# Fitting a nanobody to a helical face of a DUF3284 protein

The target, a DUF3284 domain-containing protein from Bacillota, presents a largely hydrophobic helix with charged side chains and a polar tail nearby. A binder has to cover the oily surface without stranding polar groups away from water. All structures and outcomes here are computed, not measured: changes in binding reflect how a structure prediction model rates each variant's interface.

Target sequence: MKLTRILKINEKEFYDFLENDLLSNIYQSSGKELSVEDIKKGLRYSKYDNNAHTRIDITILEYKRGEFYKAQIKSLMDTITISYETEVVDEGLRIIFNQNIESFEKEKHNKIMRMFSEAVYYGRMTDTLYDIEKKITNLREGIVEPVKPKPLEHQQLTNLFSKKSDRV

Starting nanobody: EVQLVESGGGLVQPGGSLRLSCAASGGTFSRYAAGWFRQAPGKEREFVAAIFRIIGSTAYADSVKGRFTISADNSKNTAYLQMNSLKPEDTAVYYCAKPQGYGKFDWGQGTLVTVSS

Folding the sequences together gives this model.
């Protein structure tokens, strides 16, 4: 599944947010204070996802600041591969958000029902991008809401197992 | 919780037209997708039409392609099914649906469409 949006943010803001979110989640789950230099292929951590009530393993598959981020998110129920590809454009930052859901490959016999399930994930992907834009805009304008310091919850990049986005 | 209410059903002659509406209350109608399904007497509920808002696409059952058009108006919290060139085999209870995820739906109560002379 692929979603393209132009956010009213710049490249530095997006990658600073991505890196800070990742390092915060690793600190919360493991107590390790990593640095941005540790964010590379093969970095792996685990966390409990309170929204999905399950443990997830996150593995970075590819990372190049300013260009792309790719991660595998693995649970007992499913494996999701996500990627962000970015391009600076006149209107802001173009983000190509890709998501591959392994369970959808197993459920091939009902095409229409699969399309409805994909539509819910497209909605969550849209919400994720605009929530990132909102958080970055708030930080820029001095409306500082701390990135939820040290919760057990994963913020934006792994909330794809969350069921609560359907309520907004 | 979201409640879906269908309207616009009734008796129509073959070749006629009807427009069904599905209004949501107690919440937001899905911005992501909406569907229409139908159930004829003695038959299983079958897919009719879907609109997928995020990707900007529609899907139709083969039996209704070119005759039925699905649309949505987010400002009115409503989905529509325009049914043209109606046939006796279109006689059914029509249901609107909102996907919840994991193959589940919120369903309306249904509206009866009868196509008969």
């Amino acid at each position: 599944m692929k979603l393209t949006r132009i956010l009213k943010i710049n490249e530095k803001e997006f990658y600073d947010f991505l890196e800070n979110d990742l390092l915060s989640n690793i600190y919360q789950s493991s107590g390790k204070e990593l640095s941005v230099e540790d964010i590379k292929k093969g970095l792996r951590y685990s966390k409990y996802d309170n929204n999905a009530h399950t443990r997830i393993d996150i593995t970075i598959l590819e990372y190049k600041r300013g260009e792309f981020y790719k991660a595998q998110i693995k649970s007992l129920m499913d494996t999701i591969t996500i990627s962000y590809e970015t391009e600076v454009v006149d209107e802001g930052l173009r983000i190509i958000f890709n998501q591959n859901i392994e369970s959808f490959e197993k459920e091939k016999h009902n095409k229409i029902m699969r399309m409805f399930s994909e539509a819910v994930y497209y909605g969550r992907m849209t919400d994720t991008l605009y929530d990132i834009e909102k958080k970055i805009t708030n930080l820029r304008e001095g409306i500082v809401e701390p990135v939820k310091p040290k919760p057990l919850e994963h913020q934006q990049l792994t909330n794809l197992f969350s069921k609560k986005s359907d309520r907004v | 919780e979201v409640q879906l209410v269908e309207s616009g059903g009734g008796l129509v002659q073959p070749g006629g037209s009807l427009r069904l509406s599905c209004a949501a209350s107690g919440g937001t109608f899905s911005r992501y997708a909406a569907g229409w399904f139908r159930q004829a007497p003695g038959k299983e509920r079958e897919f009719v039409a879907a609109i997928f808002r995020i990707i900007g696409s529609t899907a139709y059952a083969d039996s209704v392609k070119g005759r039925f058009t699905i649309s949505a108006d987010n400002s009115k919290n409503t989905a529509y099914l325009q049914m043209n060139s109606l046939k006796p085999e279109d006689t059914a209870v029509y249901y609107c649906a909102k996907p919840q995820g994991y193959g589940k739906f919120d369903w309306g109560q249904g509206t009866l469409v009868t196509v008969s002379s």

Numbering is sequential along each chain, not by an antibody scheme. Initially, nanobody Ala33, Phe37, Phe47, Ala50, Phe52, Pro99 and Phe105 surround target Phe116, while nanobody Ile54 and Ile55 rest on target Tyr122. Each mutant carries one nanobody substitution and is compared with the baseline, the best design so far.

## 1. Ser30 to His

This CDR1 substitution is predicted to boost binding. Neither serine nor histidine touches the target consistently, so the contacts do not explain the gain. His30 joins the baseline.

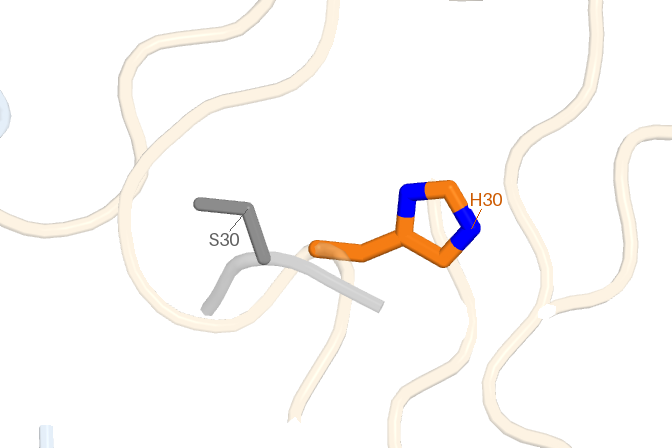
Ser30 to His, with no target residue close enough to draw; close-ups show old side chains in gray, new ones in orange and target residues in blue. These views use one predicted model apiece and draw its polar contacts as dashes; a bond that most other predictions lack is treated as absent in the text.

## 2. Phe52 to Lys

With lysine at this CDR2 position, predicted binding is weaker. Phenylalanine packs against target Met115 and Phe116; lysine keeps Met115 and reaches Ala119 but loses Phe116. Nanobody Ile54 and Ile55 also leave target Tyr122. A flexible, charged chain probably covers this oily patch poorly, and Phe52 stays.

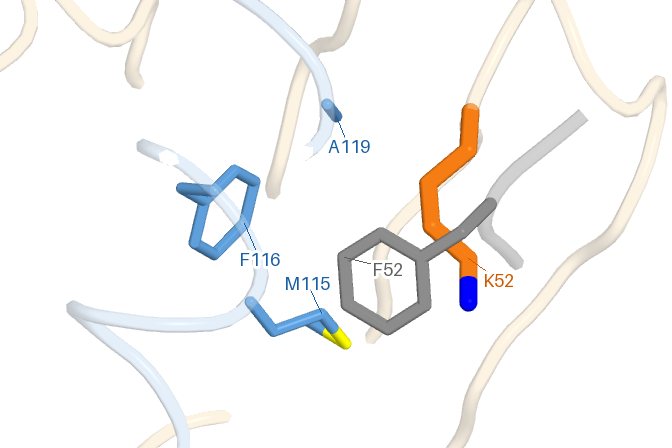
Phe52 to Lys, with target Met115, Phe116 and Ala119.

## 3. Pro99 to Asp

This CDR3 mutant ranks far worse. Proline lies against target Phe116 and Val120, whereas with aspartate the model cannot place the nanobody confidently. Burying a carboxylate is likely costly, and the loop may also miss proline's rigidity.

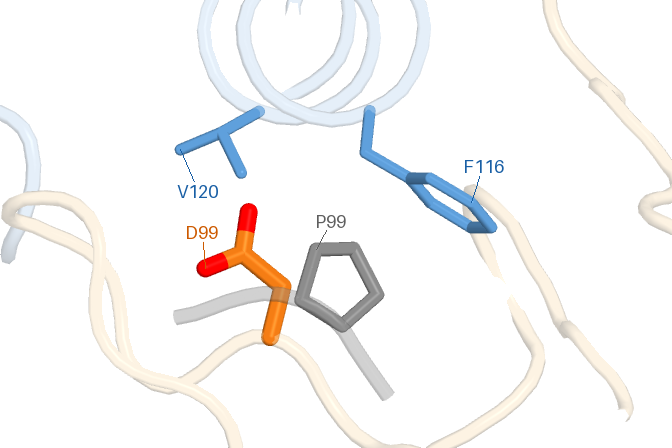
Pro99 to Asp, laid onto the earlier design's pose, with target Phe116 and Val120.

## 4. Tyr102 to Ser

Predicted binding is essentially unchanged by this CDR3 substitution. Although tyrosine touches target Lys163 in the starting model, it has no persistent partner in the baseline, and neither does serine. The ring seems dispensable, but with nothing gained, Tyr102 remains.

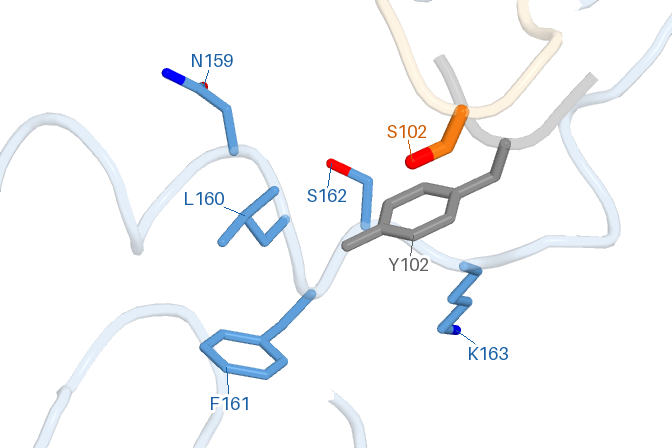
Tyr102 to Ser, with the target stretch from Asn159 to Lys163.

## 5. Gly35 to Asp

Aspartate at this CDR1 position is predicted to diminish binding sharply. Glycine only grazes target Phe116, and the mutant has no reliable pose. Having no side chain may be what makes glycine useful, since aspartate would bring both bulk and charge toward the ring.

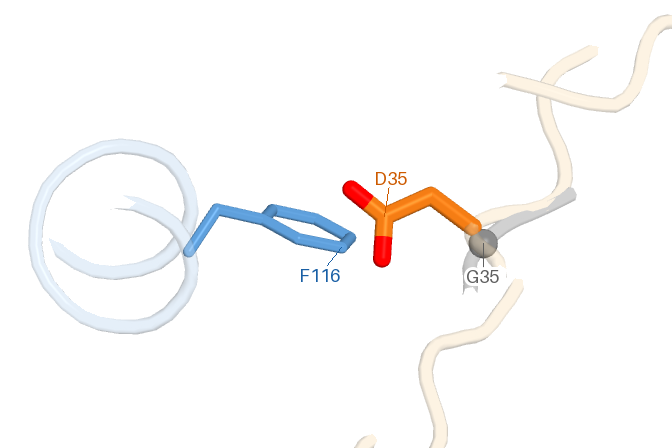
Gly35 to Asp, laid onto the earlier design's pose, with target Phe116.

## 6. Ala33 to Met

The predicted effect of this CDR1 substitution is strongly negative. Alanine's methyl group meets target Phe116, while methionine leaves the binding orientation uncertain. Both are nonpolar, so size is the likelier problem.

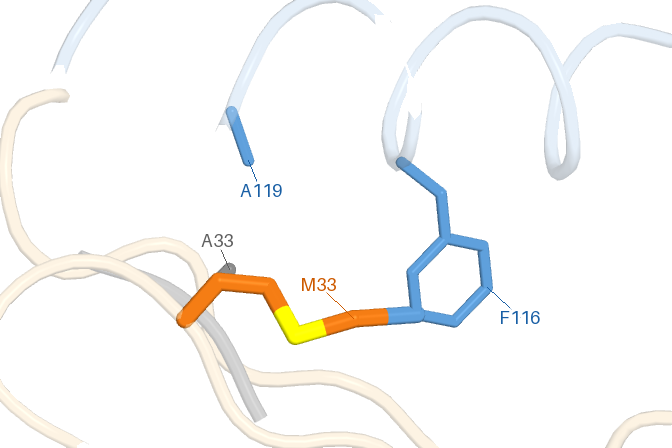
Ala33 to Met, with target Phe116 and Ala119.

## 7. Phe52 to Asn

Asparagine here ranks far worse. It gives up target Met115 and Phe116 and touches Ala119 instead. The nanobody shifts, and its framework Phe47 also loses Phe116. A short polar amide apparently replaces even less of the ring's hydrophobic surface than lysine's long chain does.

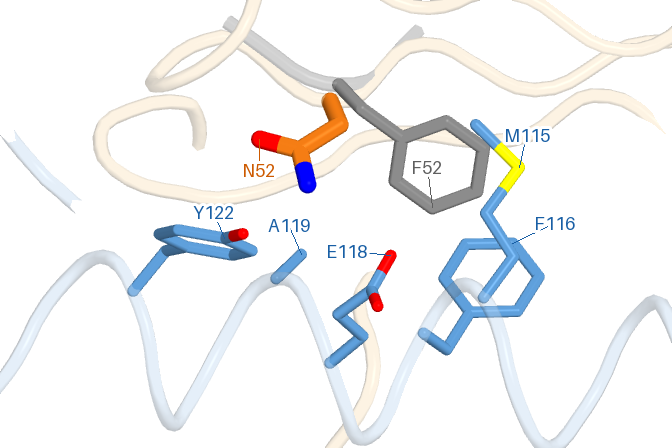
Phe52 to Asn, with target Met115, Phe116, Ala119 and Tyr122.

## 8. Ile54 to Gln

This CDR2 substitution is predicted to diminish binding. Isoleucine packs against target Tyr122 and Val168. Glutamine keeps Tyr122, loses Val168, packs on Thr126 and hydrogen-bonds to target Arg5 and Thr126. Such bonds must compete with water, and they may not repay the loss of a branched hydrocarbon. Ile54 stays.

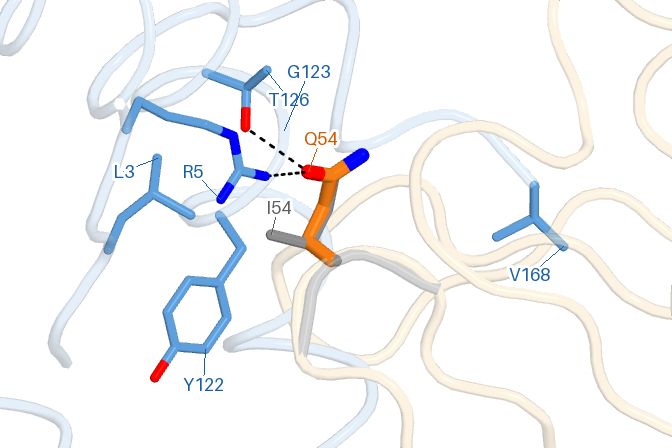
Ile54 to Gln, with target Arg5, Tyr122, Thr126 and Val168.

## 9. Arg31 to Phe

This CDR1 mutant ranks about level with the baseline. Arginine forms a salt bridge with target Asp127, lies along Lys164 and Ser165, and hydrogen-bonds to the Ser165 backbone. Phenylalanine holds no lasting contact, and the pose shifts. Those polar interactions may therefore be worth less than they appear. Arg31 is retained.

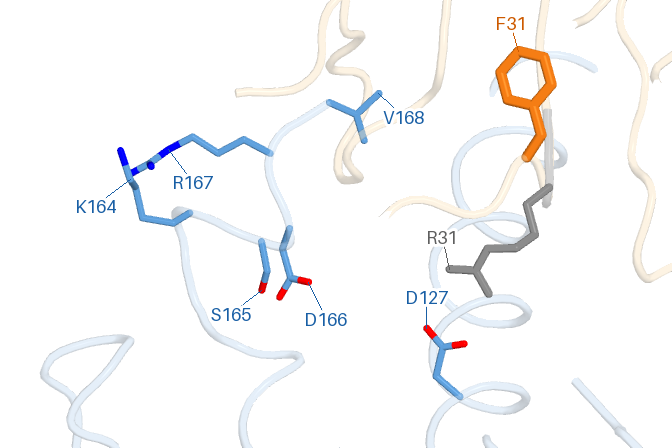
Arg31 to Phe, with target Asp127 and the stretch from Lys164 to Val168.

## 10. Ala33 to Ile

Predicted binding is much weaker with isoleucine. It keeps alanine's contact with target Phe116 and adds Ala119, but the pose moves, bringing nanobody Ala59 against target Met115. Together with methionine, this suggests that extra bulk at position 33 disturbs the fit even when it adds contacts.

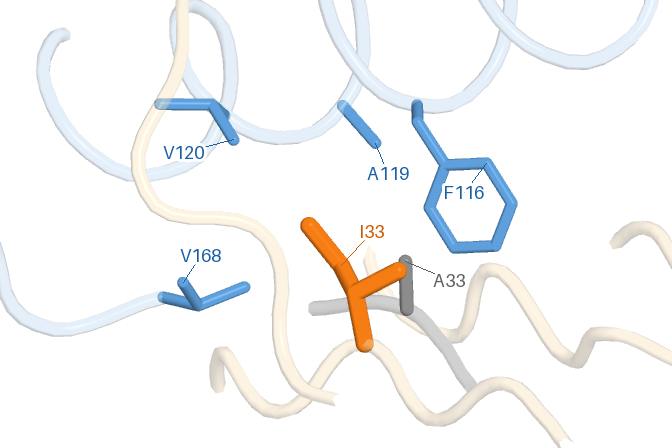
Ala33 to Ile, with target Phe116, Ala119 and Val120.

## 11. Tyr32 to Arg

The predicted effect of this CDR1 substitution is positive. Tyrosine packs on target Gly123 and hydrogen-bonds to Asp127. Arginine hydrogen-bonds to the Gly123 backbone and forms a salt bridge with Asp127, which nanobody Arg31 relinquishes. Position 32 may be the better place from which to meet that charge, because the guanidinium group can also engage the helix backbone. Arg32 is carried forward.

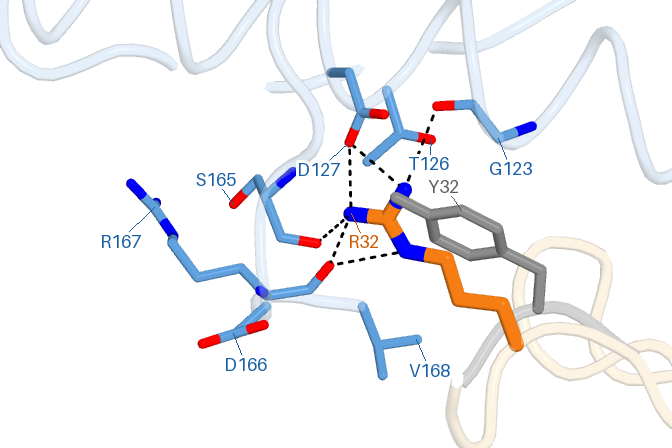
Tyr32 to Arg, with target Gly123, Thr126 and Asp127.

## 12. Phe52 to Tyr

Tyrosine is predicted to diminish binding greatly. In the baseline, phenylalanine packs against target Met115, Phe116 and Ala119; with just a hydroxyl added, no confident arrangement emerges. Aromaticity alone seems insufficient. All three replacements tried here add polarity, and this one may also overfill the space.

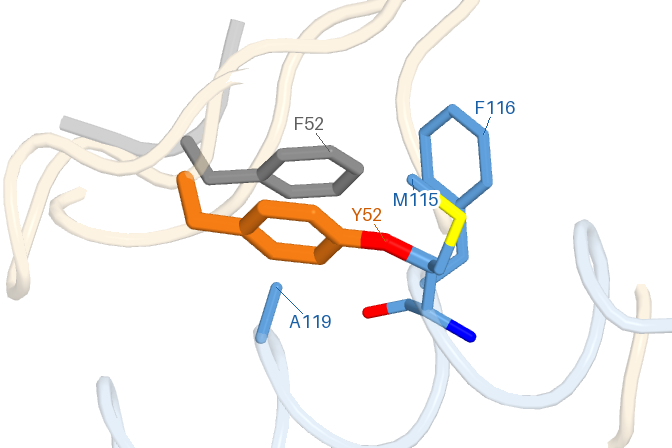
Phe52 to Tyr, with target Met115, Phe116 and Ala119.

## 13. His30 to Arg

The predicted effect is neutral. Histidine has no stable target contact, and arginine merely brushes target Lys163 and Lys164, like charges that offer no salt bridge. The baseline keeps His30.

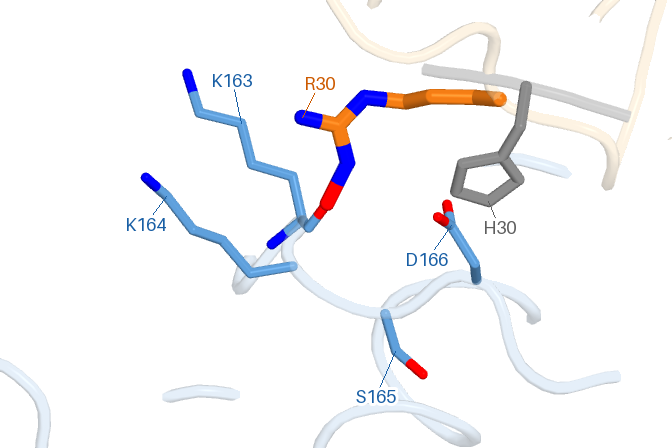
His30 to Arg, with the target stretch from Lys163 to Asp166.

## 14. Phe105 to Glu

This CDR3 mutant ranks worse. Glutamate still touches target Met113 and Phe116, as phenylalanine does, but the pose shifts and nanobody Phe37 and Phe47 both lose Phe116. Nanobody Arg32 gains a salt bridge with target Asp166 while losing its bond to Gly123. A charge in the aromatic cluster plausibly unsettles the wider interface, so Phe105 stays.

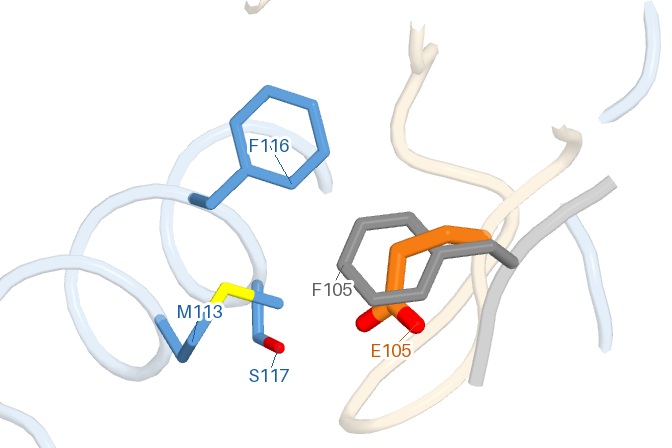
Phe105 to Glu, with target Met113, Phe116 and Ser117.

## 15. Gly101 to Phe

Predicted binding is stronger with this CDR3 substitution. Glycine scarcely reaches target Val120, whereas phenylalanine packs against Val120, Tyr121 and Arg124. The ring probably covers surface that was left open, extending the hydrophobic interface along the helix. Phe101 enters the baseline.

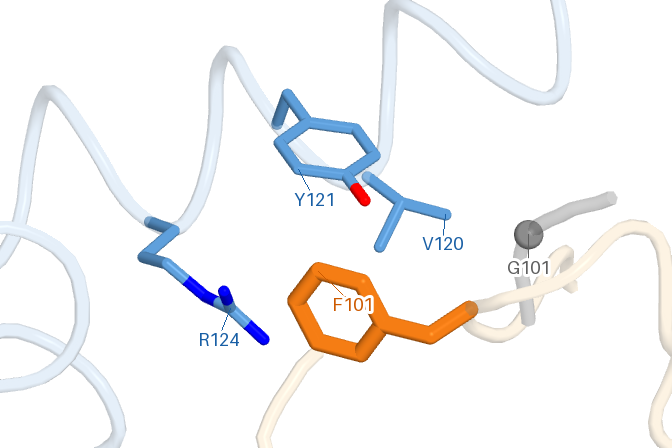
Gly101 to Phe, with target Val120, Tyr121 and Arg124.

## 16. Arg53 to Tyr

The predicted effect of this CDR2 substitution is negative. Arginine only skims target Val168, and tyrosine finds no regular partner. The pose shifts and nanobody Arg32 loses its packing on target Thr126, so the cost may be indirect. Arg53 remains.

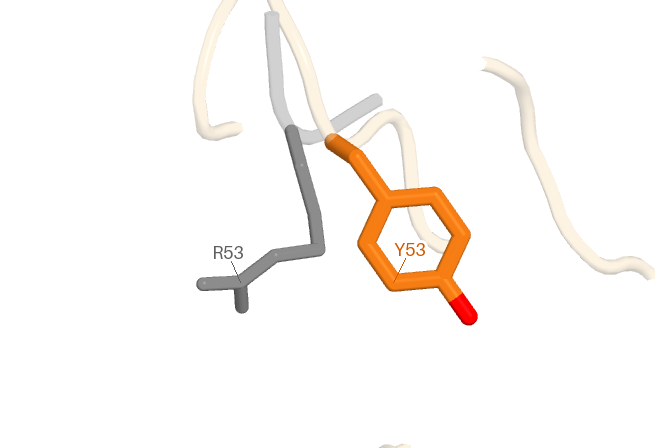
Arg53 to Tyr, with no target residue close enough to draw.

## 17. Ile54 to Gln

On the present baseline, this substitution again ranks worse. Like isoleucine, glutamine packs on target Tyr122. It also touches Val168 and hydrogen-bonds to Thr126 and the backbone of Tyr122 and Gly123. Losing Val168 thus cannot explain both glutamine results; a preference for a nonpolar side chain beside Tyr122 fits them better.

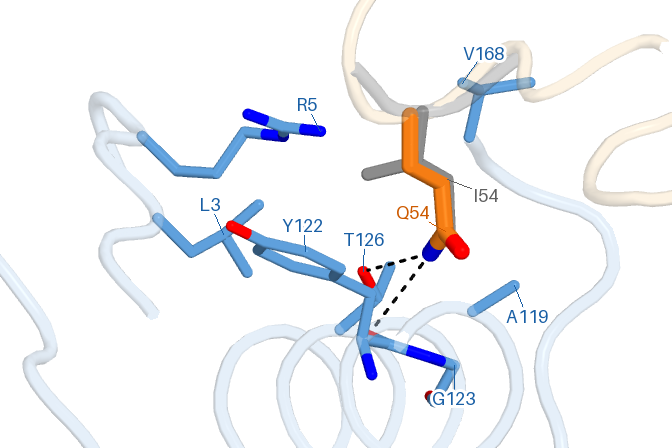
Ile54 to Gln, with target Tyr122, Gly123, Thr126 and Val168.

## What this target wants from a binder

The best design is mutant 15, which combines Ser30 to His, Tyr32 to Arg and Gly101 to Phe. Its predicted binding is far stronger than the starting nanobody's, and its interface is modelled with confidence.

Final nanobody: EVQLVESGGGLVQPGGSLRLSCAASGGTFHRRAAGWFRQAPGKEREFVAAIFRIIGSTAYADSVKGRFTISADNSKNTAYLQMNSLKPEDTAVYYCAKPQFYGKFDWGQGTLVTVSS

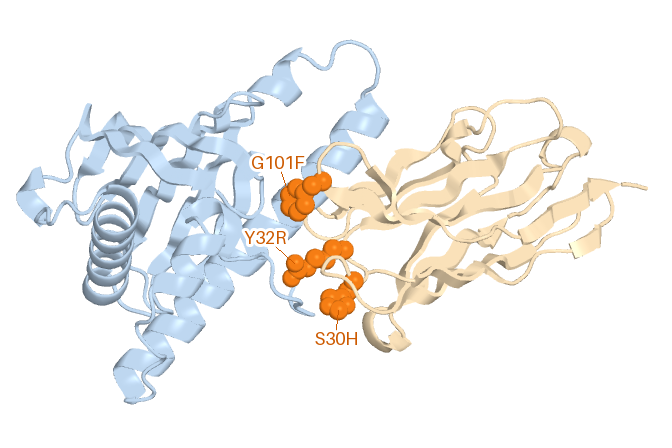
The final complex, with the target in pale blue, the nanobody in pale orange and side chains that differ from the start as orange spheres.

The predictions favor a close, nonpolar enclosure around target Phe116. Nanobody Phe52, Pro99 and Phe105 all outrank their tested replacements, and Phe37, Phe47 and Ala50, though never varied, complete the cluster. Small residues, Ala33 and Gly35, are preferred beside it.

Farther along the helix, the predictions favor Phe101 over target Val120, Tyr121 and Arg124, and hydrophobic Ile54 against target Tyr122, alongside the untested Ile55. Positive charge suits nanobody position 32, where arginine meets target Asp127 and the Gly123 backbone. His30 and Arg53 are worth keeping without a clear contact to justify either, while positions 31 and 102 tolerate the substitutions tried.

The changes to avoid, by these predictions, are charge or polarity around target Phe116, added bulk at nanobody position 33, and trading hydrophobic packing at position 54 for hydrogen bonds.